# Minibinder against a HAD family hydrolase

One tryptophan stands out in the chosen binding site on this target: a broad, flat aromatic side chain, with acidic residues nearby and a greasy patch further along the surface. The target is a HAD family hydrolase, a member of a large enzyme family that includes many phosphatases. The binder is a 67-residue minibinder with three helices and a long, acidic loop before the last one. Every structure and every ranking here was computed, and no binding was measured in the laboratory.

Target sequence: MPKKDEIKWLFFDVGSTLVDESKVYEDRMKRIADLSGLTYEQIYKYAMSFYKENKKGDLEVARQLGVKLPKWESQYERLYTDTKDCLKKLSRIYKIGVIANQSLGTSERLENLGVRKYLDLIIASAEEGVSKPDRCIFEIALERSSCKTENAVMIGDRIDNDIVPAKQLGMKTIWVKQGFGSLWNITDESEKADMEINNLSDVLKYL

Starting design: MELTRKQRFLILMALHNLRQANPGDKDIEEAYQKVRAIFRKANGDSDDDDYDNYDVDDEDDKWYRYR

In silico complex, binder last:
């Protein structure tokens, strides 16, 4: 990606971008298995097949089985091993924000994970009353940062929640192919990020 | 004797796996879509399949449904 525009702000998603959610999904899908009488292996296989069709696979499996979606157990969240170093390096050059669909208490959870100190702005859906992919949450982030859209990058793992809405606003976009969002099947130009990377720290090669 | 919701799920998943193994097969795709529509109606599911229609009574759960 040629760097013609001057990038000033990086906006990150949290889940499956900064924070490894794999254990939380495992817990949730094990509980779906228990509620339905199917095995975890069956639930996982079916969920993955739905992710490959651009659906939220665990939700779709729960919905089709008629079981209530189990609570998200955030205590199982962990940073990816490269998150702290990546944010530390980027914070020397850029302002760093978060745009996340998260419950109340986001700042405290990020502090407990040891990354709050690298963040200049946190926009969390429960605190703002609006969530991705609604363009409003991105507009709030741009307004509070006083950043022009062409000087901002959105970095996230979900094509539907992170890439499409940010691209529609004219932000630069980087798709981090971590988590189950990496199974997204690109359907047209509106879903193509400016850059695709496989691991968070690969962003350091381009920014 | 009517199929249970679990039986409808398992049947649909078998067809879903078949269509994924045979991309571009119009007969399999048509069969899958027809069965899916029949089972969604039998389950009482909305044709609008986005997550806005899933029951979320807890305000905290509302914010997690889009994860």
């Amino acid at each position: 990606m040629p760097k013609k525009d001057e990038i000033k702000w990086l906006f990150f998603d949290v889940g499956s971008t900064l924070v490894d959610e794999s254990k939380v999904y495992e817990d949730r899908m094990k509980r779906i298995a228990d509620l339905s009488g199917l095995t975890y292996e069956q639930i996982y296989k079916y969920a993955m097949s739905f992710y490959k069709e651009n659906k939220k696979g665990d939700l779709e499996v729960a919905r089709q089985l008629g079981v209530k979606l189990p609570k998200w157990e955030s205590q199982y969240e962990r940073l990816y091993t490269d998150t702290k170093d990546c944010l530390k390096k980027l914070s020397r050059i850029y302002k760093i924000g978060v745009i996340a669909n998260q419950s109340l208490g986001t700042s405290e959870r990020l502090e407990n994970l040891g990354v709050r100190k690298y963040l200049d702005l946190i926009i969390a859906s429960a605190e703002e009353g609006v969530s991705k992919p609604d363009r409003c949450i991105f507009e709030i982030a741009l307004e509070r940062s006083s950043c022009k859209t062409e000087n901002a990058v959105m970095i996230g793992d979900r094509i539907d929640n992170d890439i499409v809405p940010a691209k529609q606003l004219g932000m630069k976009t980087i798709w981090v192919k971590q988590g189950f969002g990496s199974l997204w099947n690109i359907t047209d130009e509106s879903e193509k990020a400016d850059m695709e990377i496989n691991n968070l720290s690969d962003v350091l090669k381009y920014l | 004797m009517e199929l249970t919701r679990k039986q409808r799920f398992l049947i649909l998943m078998a067809l879903h796996n078949l269509r994924q193994a045979n991309p571009g097969d119009k007969d399999i795709e048509e069969a899958y879509q027809k069965v899916r529509a029949i089972f969604r109606k039998a389950n009482g599911d909305s044709d609008d399949d986005d997550y806005d229609n899933y029951d979320v009574d807890d305000e905290d759960d509302k914010w997690y449904r889009y994860r």

The tryptophan is the target's Trp72. In the starting design, the binder's Tyr64 and Arg67 packed on it, and Arg67 also formed salt bridges with the target's Glu21 and Glu77. On helix 1, the binder's Phe9 and Met13 covered the greasy patch around the target's Leu38, Tyr46, Phe50 and Leu65. The acidic loop ran past the target's Arg63 and its lysine-rich stretch at Lys68 and Lys71. Each mutant below was built on the best design so far.

## 1. F9L/M13Q/Y54E

This mutant ranked lower than the starting design, which stayed the best design so far. On helix 1, Phe9 had packed on the target's Leu38, Tyr46, Val61, Gln64 and Leu65, and Met13 on Tyr46 and Phe50. In the loop, Tyr54 had packed on Arg63 and Leu69, with its side chain hydrogen-bonded to the backbone of Val67 and Leu69. The mutant could not be placed reliably, so its new contacts are unknown. A smaller residue at 9 and polar ones at 13 and 54 probably suited these surfaces less well, but the three effects cannot be separated.

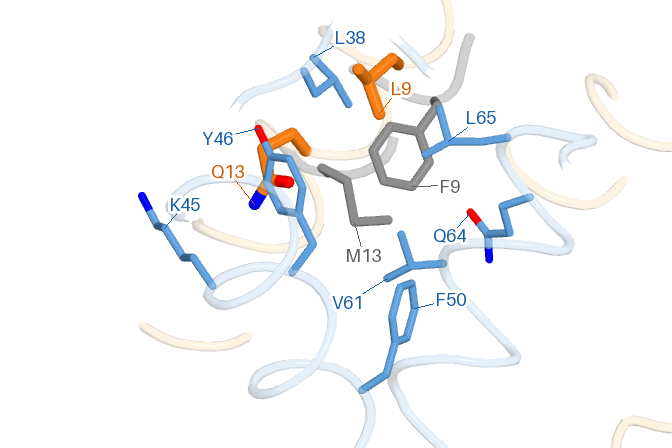
Close-up of F9L and M13Q, laid onto the earlier design's pose, with the old side chains in gray, the new ones in orange and target residues including Leu38, Tyr46, Phe50 and Leu65 in blue. Dashes in these pictures mark polar contacts in a single prediction; the description keeps to bonds found in a majority of the models.

## 2. F9L/Y64I/R67L

With these three edits the design was a poorer predicted binder, and it was not carried forward. F9L again trimmed the aromatic on helix 1. On helix 3, Tyr64 had packed on the target's Trp72 and Ser103 and hydrogen-bonded to Ser103. Just beyond, Arg67 had bridged Glu21 and Glu77, packed on Trp72 and hydrogen-bonded to Gln102. No dependable pose came out for the mutant. Isoleucine and leucine side chains can form neither hydrogen bonds nor salt bridges, which may have contributed alongside the change at 9.

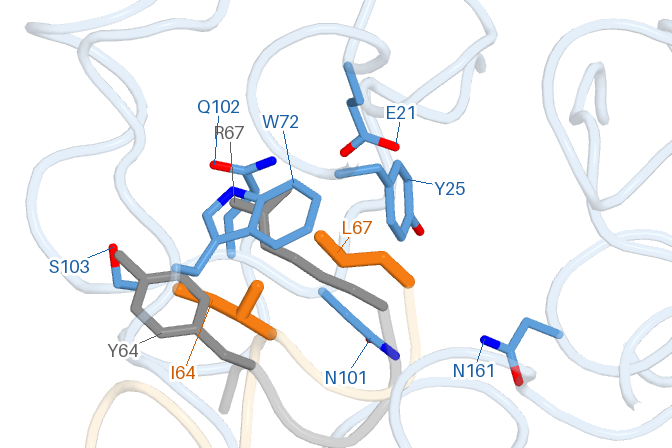
Close-up of Y64I and R67L, with target residues including Glu21, Trp72, Gln102 and Ser103.

## 3. R19F/Q20E/R67Q

The mutant came out level with the best design so far, which was kept. The binder's Arg19, on helix 1, lost its salt bridge with the target's Glu53, and Phe19 found no lasting partner. Glu20 only grazed Ser49, where Gln20 had packed and hydrogen-bonded to the backbone. Gln67 made light contacts around Glu21 and Trp72 in place of arginine's two salt bridges. Elsewhere, the binder's Asp55 gained a salt bridge with the target's Lys68, and Tyr64 a hydrogen bond to Gln102. These gains may have offset the losses.

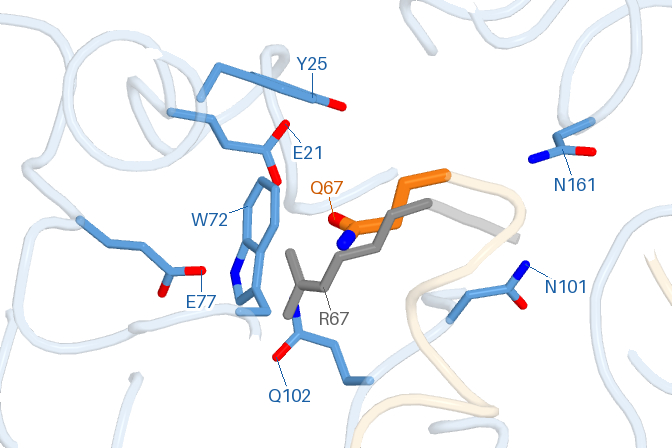
Close-up of R67Q, with target residues including Glu21, Trp72, Glu77 and Gln102.

## 4. F9I/Q20T/R67H

This combination was predicted to bind more weakly, so the best design so far was unchanged. Isoleucine replaced the aromatic ring facing the target's Leu38, Tyr46 and Leu65. Threonine took over from Gln20 beside Ser49, and histidine from Arg67 between Glu21 and Glu77. The model gave no trustworthy placement, so there are no new contacts to compare. The loss of bulk at 9 is a plausible factor, but the other two edits could have mattered as much.

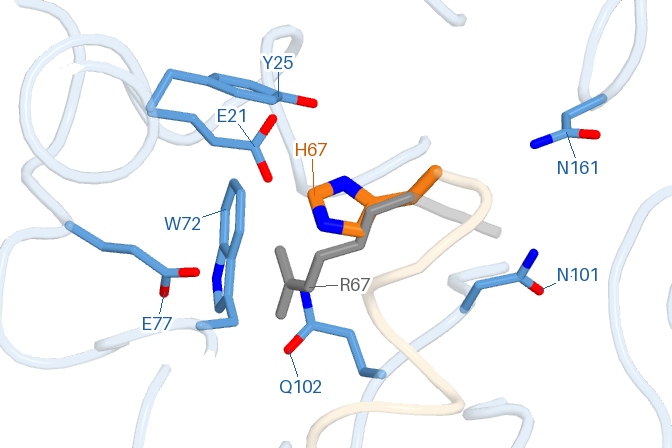
Close-up of R67H, with target residues including Glu21, Trp72, Glu77 and Gln102.

## 5. Y54F/Y64L/R67K

No real difference in rank appeared here, and the edits were not kept. The binder's Phe54 still packed on the target's Arg63 and Leu69 and added Leu59, but without the hydroxyl it lost the hydrogen bonds to the backbone of Val67 and Leu69. Leu64 stayed against Trp72 and gave up its contacts with Ser103. Lys67 held the salt bridge with Glu21 and the packing on Trp72, while losing Glu77 and Gln102. The replacements probably kept enough of the original character, greasy at 54 and 64 and positive at 67, to hold the rank.

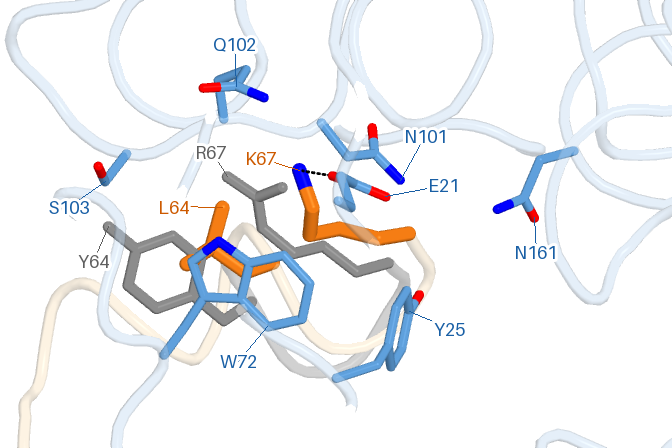
Close-up of Y64L and R67K, with target residues including Glu21, Trp72, Gln102 and Ser103.

## 6. M13Q/Y64F/R67V

The mutant ranked far lower, and the best design so far stood. Met13 had lain on the target's Tyr46 and Phe50, Tyr64 on Trp72 and Ser103, and Arg67 between Glu21 and Glu77. Once more no reliable pose was obtained. Y64F was the mildest edit chemically, removing only a hydroxyl. The larger changes were a polar side chain against two aromatics at 13 and the loss of positive charge beside two acids at 67. Either or both may explain the drop.

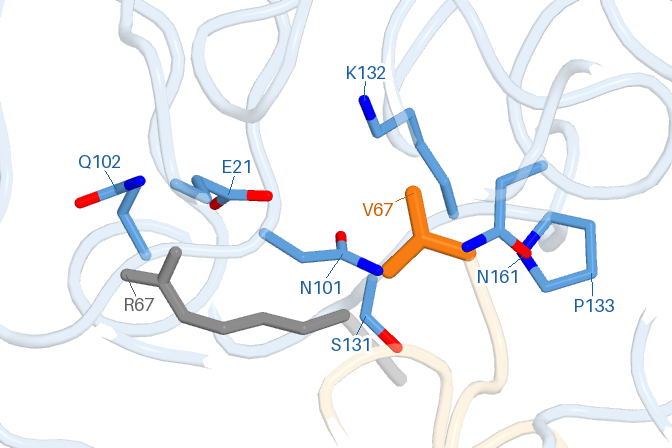
Close-up of R67V, laid onto the earlier design's pose, with target residues including Glu21, Asn101, Gln102 and Asn161.

## 7. R36I/S46Q/Y54H

These edits left the predicted rank essentially where it was, and they were dropped. The binder's Arg36, on helix 2, had sat near the target's Lys55 and Arg63, an unfavorable pairing of like charges, and Ile36 made no lasting contact. Neither did Gln46 or His54, so the packing of Tyr54 was gone. The binder's Asp48 gained a salt bridge with Arg63, while His16 lost its hydrogen bond to Ser49. The contacts alone do not show why so many losses cost so little.

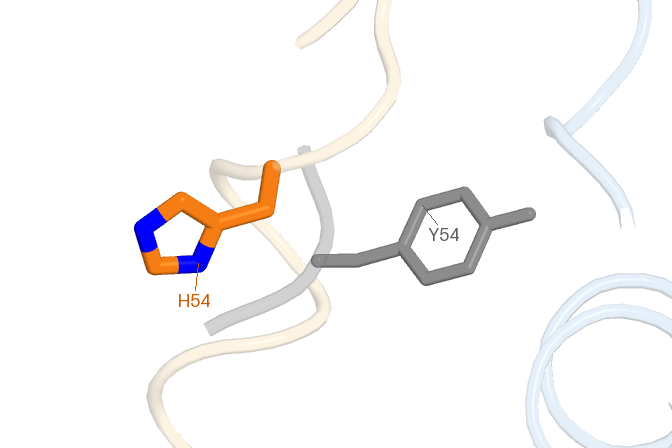
Close-up of Y54H, with the old binder laid onto the new pose; no target residue is close enough to be drawn.

## 8. H16L/D60E/R65Y

This mutant ranked far higher and became the best design so far. On helix 1, Leu16 packed on the target's Ser49, Phe50 and Glu53, giving up histidine's hydrogen bond to Ser49, while the neighboring Asn17 gained one to the same residue. On helix 3, Tyr65 packed on the target's Leu59, where Arg65 had made only passing contact with Leu59 and Lys56. Glu60 just touched Ser103 and Leu104. More nonpolar contact at 16 and 65 is a likely reason, though the share of each edit is unknown.

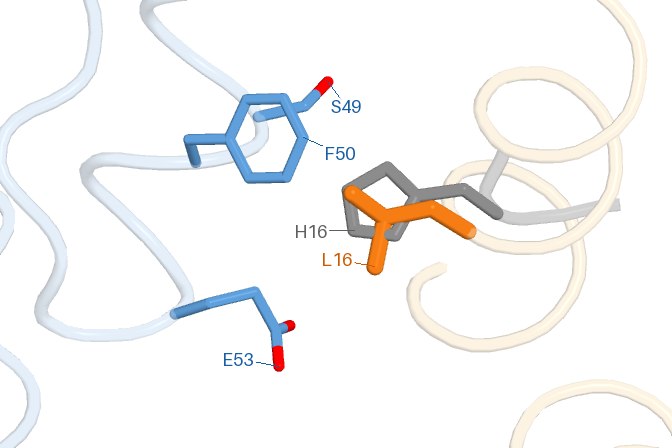
Close-up of H16L, with the target's Ser49, Phe50 and Glu53.

## 9. D55V/W63F/Y66F

The prediction put this mutant on a par with the best design so far, and it went no further. Val55 lost the loop aspartate's salt bridge and packing with the target's Lys68. On helix 3, Phe63 rested on Ser125, Ala126 and Gly129 just as Trp63 had. Phe66 kept a backbone hydrogen bond to Asn101 but lost the one to Asn161. A smaller aromatic seemed able to fill the role at 63, which may have helped hold the rank.

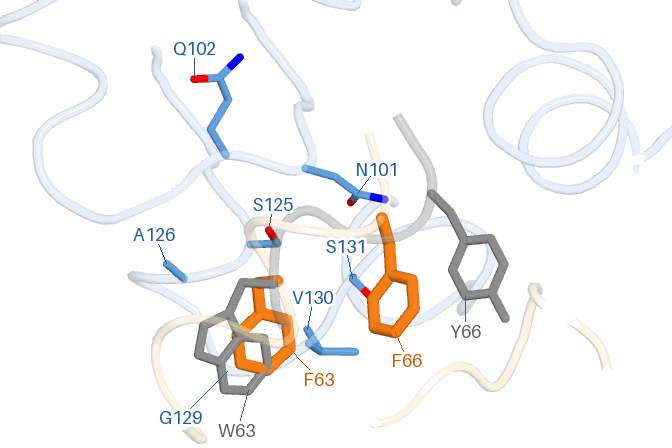
Close-up of W63F and Y66F, with target residues including Asn101, Ser125, Ala126 and Gly129.

## 10. R19K/D57E/Y66H

The mutant was a better predicted binder and became the best design so far. Lys19 preserved the salt bridge with the target's Glu53. In the loop, Asp57 had only skimmed the target's Lys68 to Lys71 stretch; Glu57 packed on Lys68, Pro70 and Lys71, formed a salt bridge with Arg31 and hydrogen-bonded to the backbone of Lys71. His66 kept its backbone hydrogen bonds to Asn101 and Asn161 and added packing on Pro133. Arg67 lost its salt bridge with Glu77. Glutamate's extra length probably helped at 57, but the trial does not isolate it.

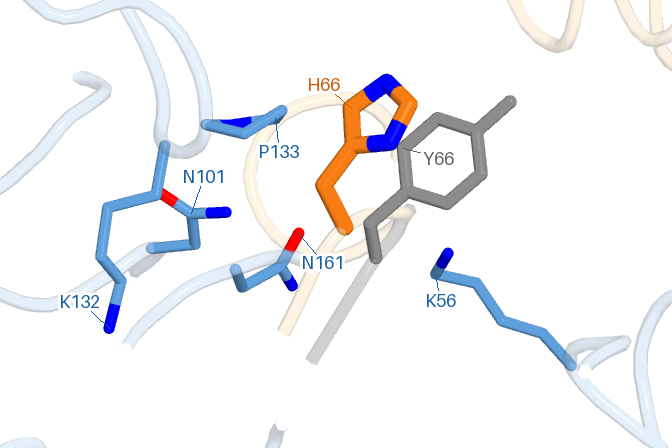
Close-up of Y66H, with target residues including Asn101, Pro133 and Asn161.

## 11. D45W/D55Q/D58Y

With three loop acids replaced, the mutant came out behind in the prediction and was set aside. Trp45 did gain packing on the target's Arg63 and Gln64. Gln55, however, lost every lasting contact with Lys68 and Leu69, and Tyr58 no longer packed on Lys71. Nearby, the binder's Val56 came away from Leu69, and Glu57 lost its salt bridge with Arg31. The new tryptophan contacts probably did not make up for this wider loss along the loop.

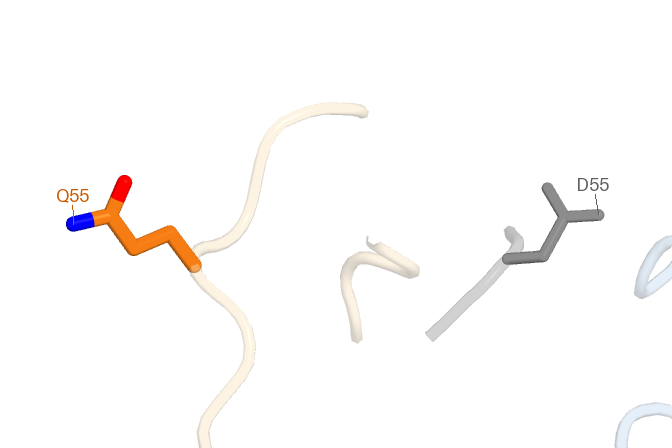
Close-up of D55Q, with the old binder laid onto the new pose; no target residue is close enough to be drawn.

## 12. F9Y/R36V/D61Q

This mutant ranked lower, leaving the best design so far in place. Tyr9 still packed on the target's Leu38 and Tyr46 and reached Gln42, but it lost Val61, Gln64 and Leu65. Val36 gained a backbone hydrogen bond to Gln64. On helix 3, Gln61 kept its packing on Lys71 and Trp72 and its hydrogen bond to the backbone of Trp72, but, being uncharged, it lost the salt bridge with Arg28. The added hydroxyl at 9 may have fitted poorly in a largely greasy patch, though D61Q could also have contributed.

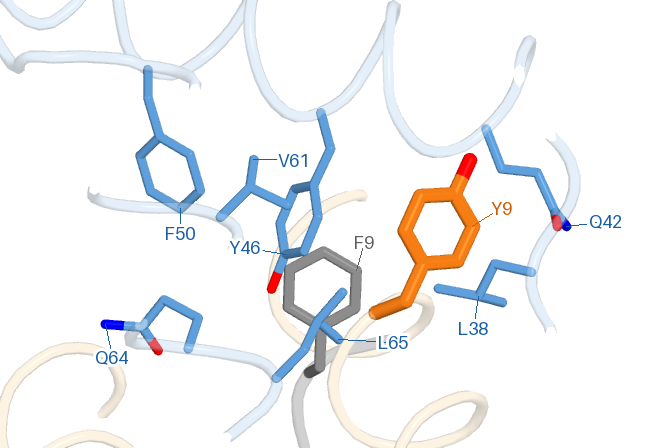
Close-up of F9Y, with target residues including Leu38, Gln42, Tyr46 and Leu65.

## 13. R5Y/L16I/S46T

The prediction placed this mutant far behind, and nothing was carried forward. At the start of helix 1, Arg5 had hydrogen-bonded through its side chain to the backbone of the target's Arg63 and Gln64 and packed on Leu65 and Gly66. Leu16 had packed on Ser49, Phe50 and Glu53, while Ser46 had hardly met the target. No dependable pose was found. R5Y was the largest chemical change, since it removed a long, charged side chain, so it is a reasonable suspect but not a proven cause.

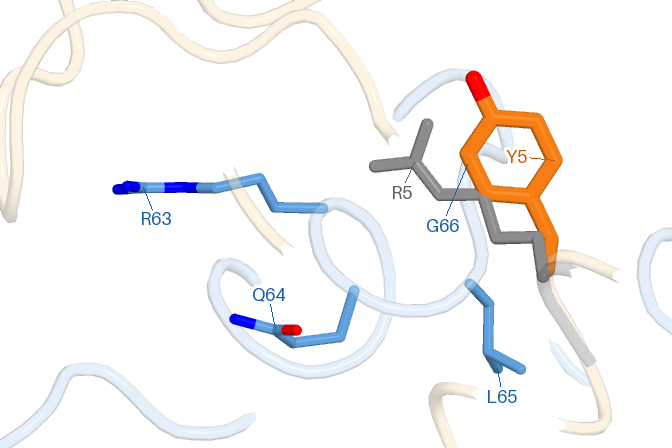
Close-up of R5Y, with the target's Arg63, Gln64, Leu65 and Gly66.

## 14. F9Y/R36K/E57D

The mutant was predicted to bind much more weakly, and the best design so far remained. Phe9 had filled the patch around the target's Leu38, Tyr46 and Leu65. Glu57 had joined Arg31, Pro70 and Lys71. R36K kept a positive charge near Lys55. The model settled on no reliable pose, so the contacts cannot explain the size of the drop. The polar hydroxyl at 9 and the shorter acid at 57 are both possible contributors.

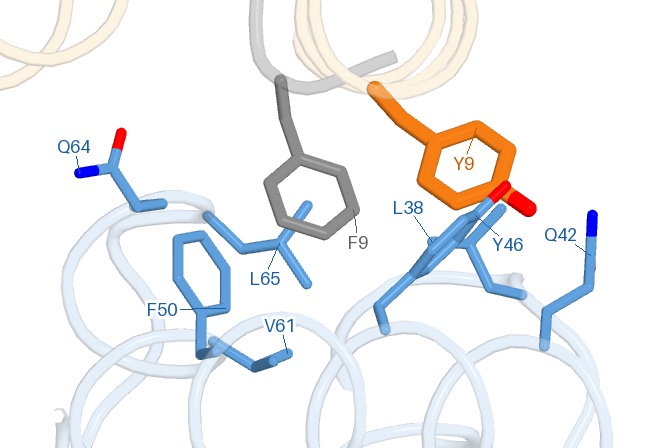
Close-up of F9Y, laid onto the earlier design's pose, with target residues including Leu38, Gln42, Tyr46 and Leu65.

## 15. N17K/E57D/D61E

Here the result was a poorer predicted binder, and the edits were discarded. Lys17 lost the hydrogen bond that Asn17 had made to the target's Ser49. Asp57 formed a salt bridge with Lys68 but lost the one with Arg31 and the contacts with Leu69, Pro70 and Lys71. Glu61 reproduced all of Asp61's contacts, including the salt bridge with Arg28. Aspartate's shorter side chain probably reached less of the surface at 57, but the loss at 17 may also have counted.

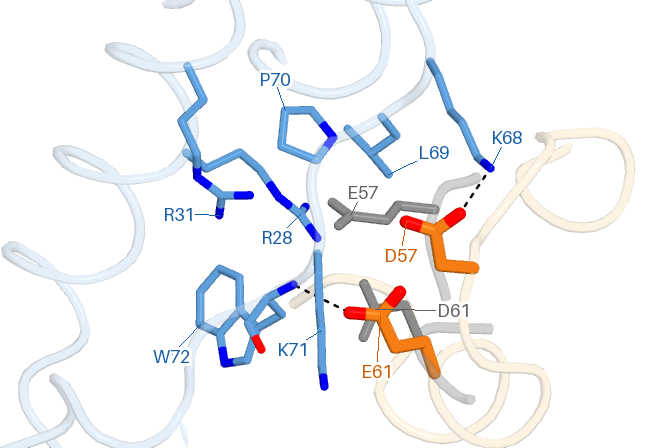
Close-up of E57D and D61E, with target residues including Arg28, Arg31, Lys71 and Trp72.

## 16. R5L/N17A/W63M

The mutant ranked lower, and the best design so far was retained. Leu5 kept only the packing on the target's Leu65, losing arginine's hydrogen bonds to the backbone of Arg63 and Gln64. Ala17 lost the hydrogen bond to Ser49. Met63 made no lasting contact, where Trp63 had packed on Ser125, Ala126 and Gly129. The whole binder also shifted, and Phe9 moved off Leu38 and onto Phe50. Losing polar anchors at 5 and 17 and an aromatic at 63 may have loosened the fit together.

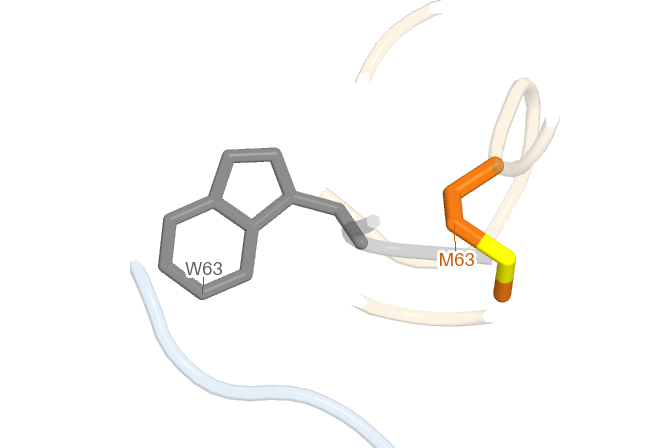
Close-up of W63M, with the old binder laid onto the new pose; no target residue is close enough to be drawn.

## 17. L18A/D50S/D55P

This mutant came out ahead in the prediction and became the best design so far. Neither Leu18 nor Ala18 had a lasting contact with the target. Ser50 gained a backbone hydrogen bond to the target's Arg63, as did the neighboring Asp49. Pro55 gave up the salt bridge with Lys68 but kept the packing there and the backbone hydrogen bond with Leu69. Lys6 added a side-chain hydrogen bond to the backbone of Gly37. The extra hydrogen bonds around Arg63 may have helped, though no single edit can be credited.

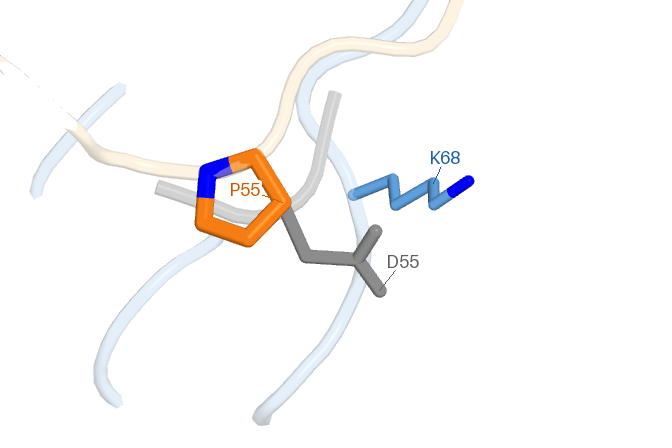
Close-up of D55P, with the target's Lys68.

## 18. F9Q/D49R/Y65W

The mutant ranked far lower and was not adopted. Phe9 had packed on the target's Leu38, Tyr46, Val61, Gln64 and Leu65. Asp49 had paired with Arg63 through a salt bridge, and Tyr65 had packed on Leu59. No trustworthy pose emerged. Arg49 would have set a positive charge near Arg63 in place of a negative one, and Gln9 a polar group in the greasy patch; both are likely problems, but they were not tested apart.

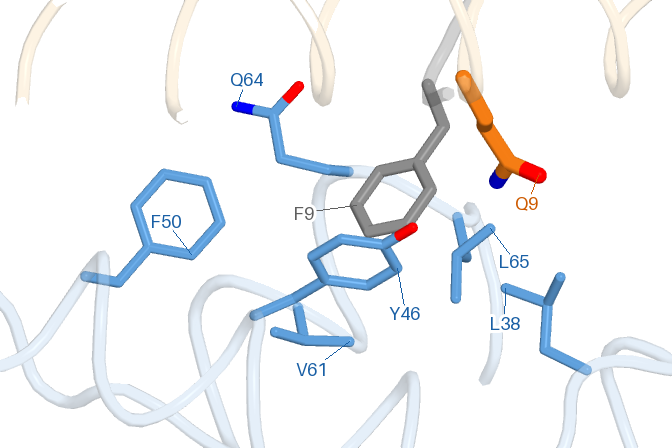
Close-up of F9Q, laid onto the earlier design's pose, with target residues including Leu38, Tyr46, Val61 and Leu65.

## The best design

The best design overall was the L18A/D50S/D55P mutant, which also carried H16L/D60E/R65Y and R19K/D57E/Y66H. It ranked far higher than the starting design, with a confidently predicted interface.

Final design: MELTRKQRFLILMALLNAKQANPGDKDIEEAYQKVRAIFRKANGDSDDDSYDNYPVEDEEDKWYYHR

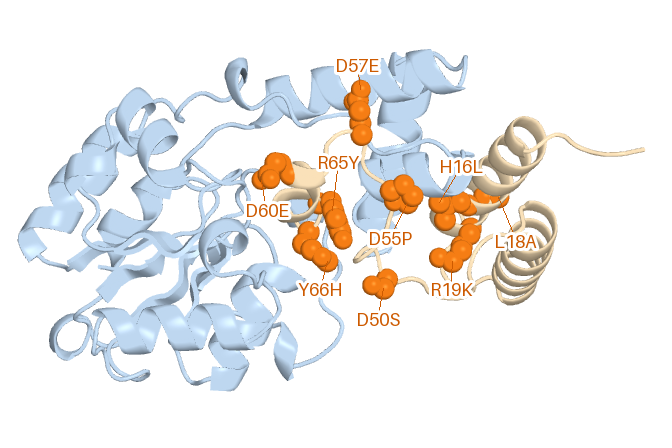
The whole final complex, with the target in pale blue, the binder in pale orange and the side chains that differ from the start as orange spheres.

## What this target wants from a binder

The predictions favored a greasy face on helix 1. Phenylalanine at 9 was the steadiest choice: leucine, isoleucine, tyrosine and glutamine all appeared in lower-ranked mutants, though always beside other edits. Methionine at 13 and leucine at 16 continued that face over the target's Tyr46 and Phe50. At its edges, Arg5 and Asn17 supplied hydrogen bonds, and every mutant that replaced either one ranked lower.

Opposite the target's Arg63, Lys68 and Lys71, the loop worked best with acids and backbone hydrogen bonds. Glutamate looked better than aspartate at 57, while 55 tolerated valine and accepted proline, so a charge there seemed unnecessary. Around the target's Trp72, the favored design combined Asp61, Tyr64 and Arg67. Position 67 accepted lysine or glutamine without a clear change in rank, and 64 accepted leucine in one combination. An aromatic suited 63, where phenylalanine held level and methionine appeared in a poorer mutant.

The main things to avoid were polar residues in the greasy patch, extra positive charge near Arg63, and trimming several contact residues at once. Because edits were always made in threes, these remain predicted tendencies, not proven rules for single positions.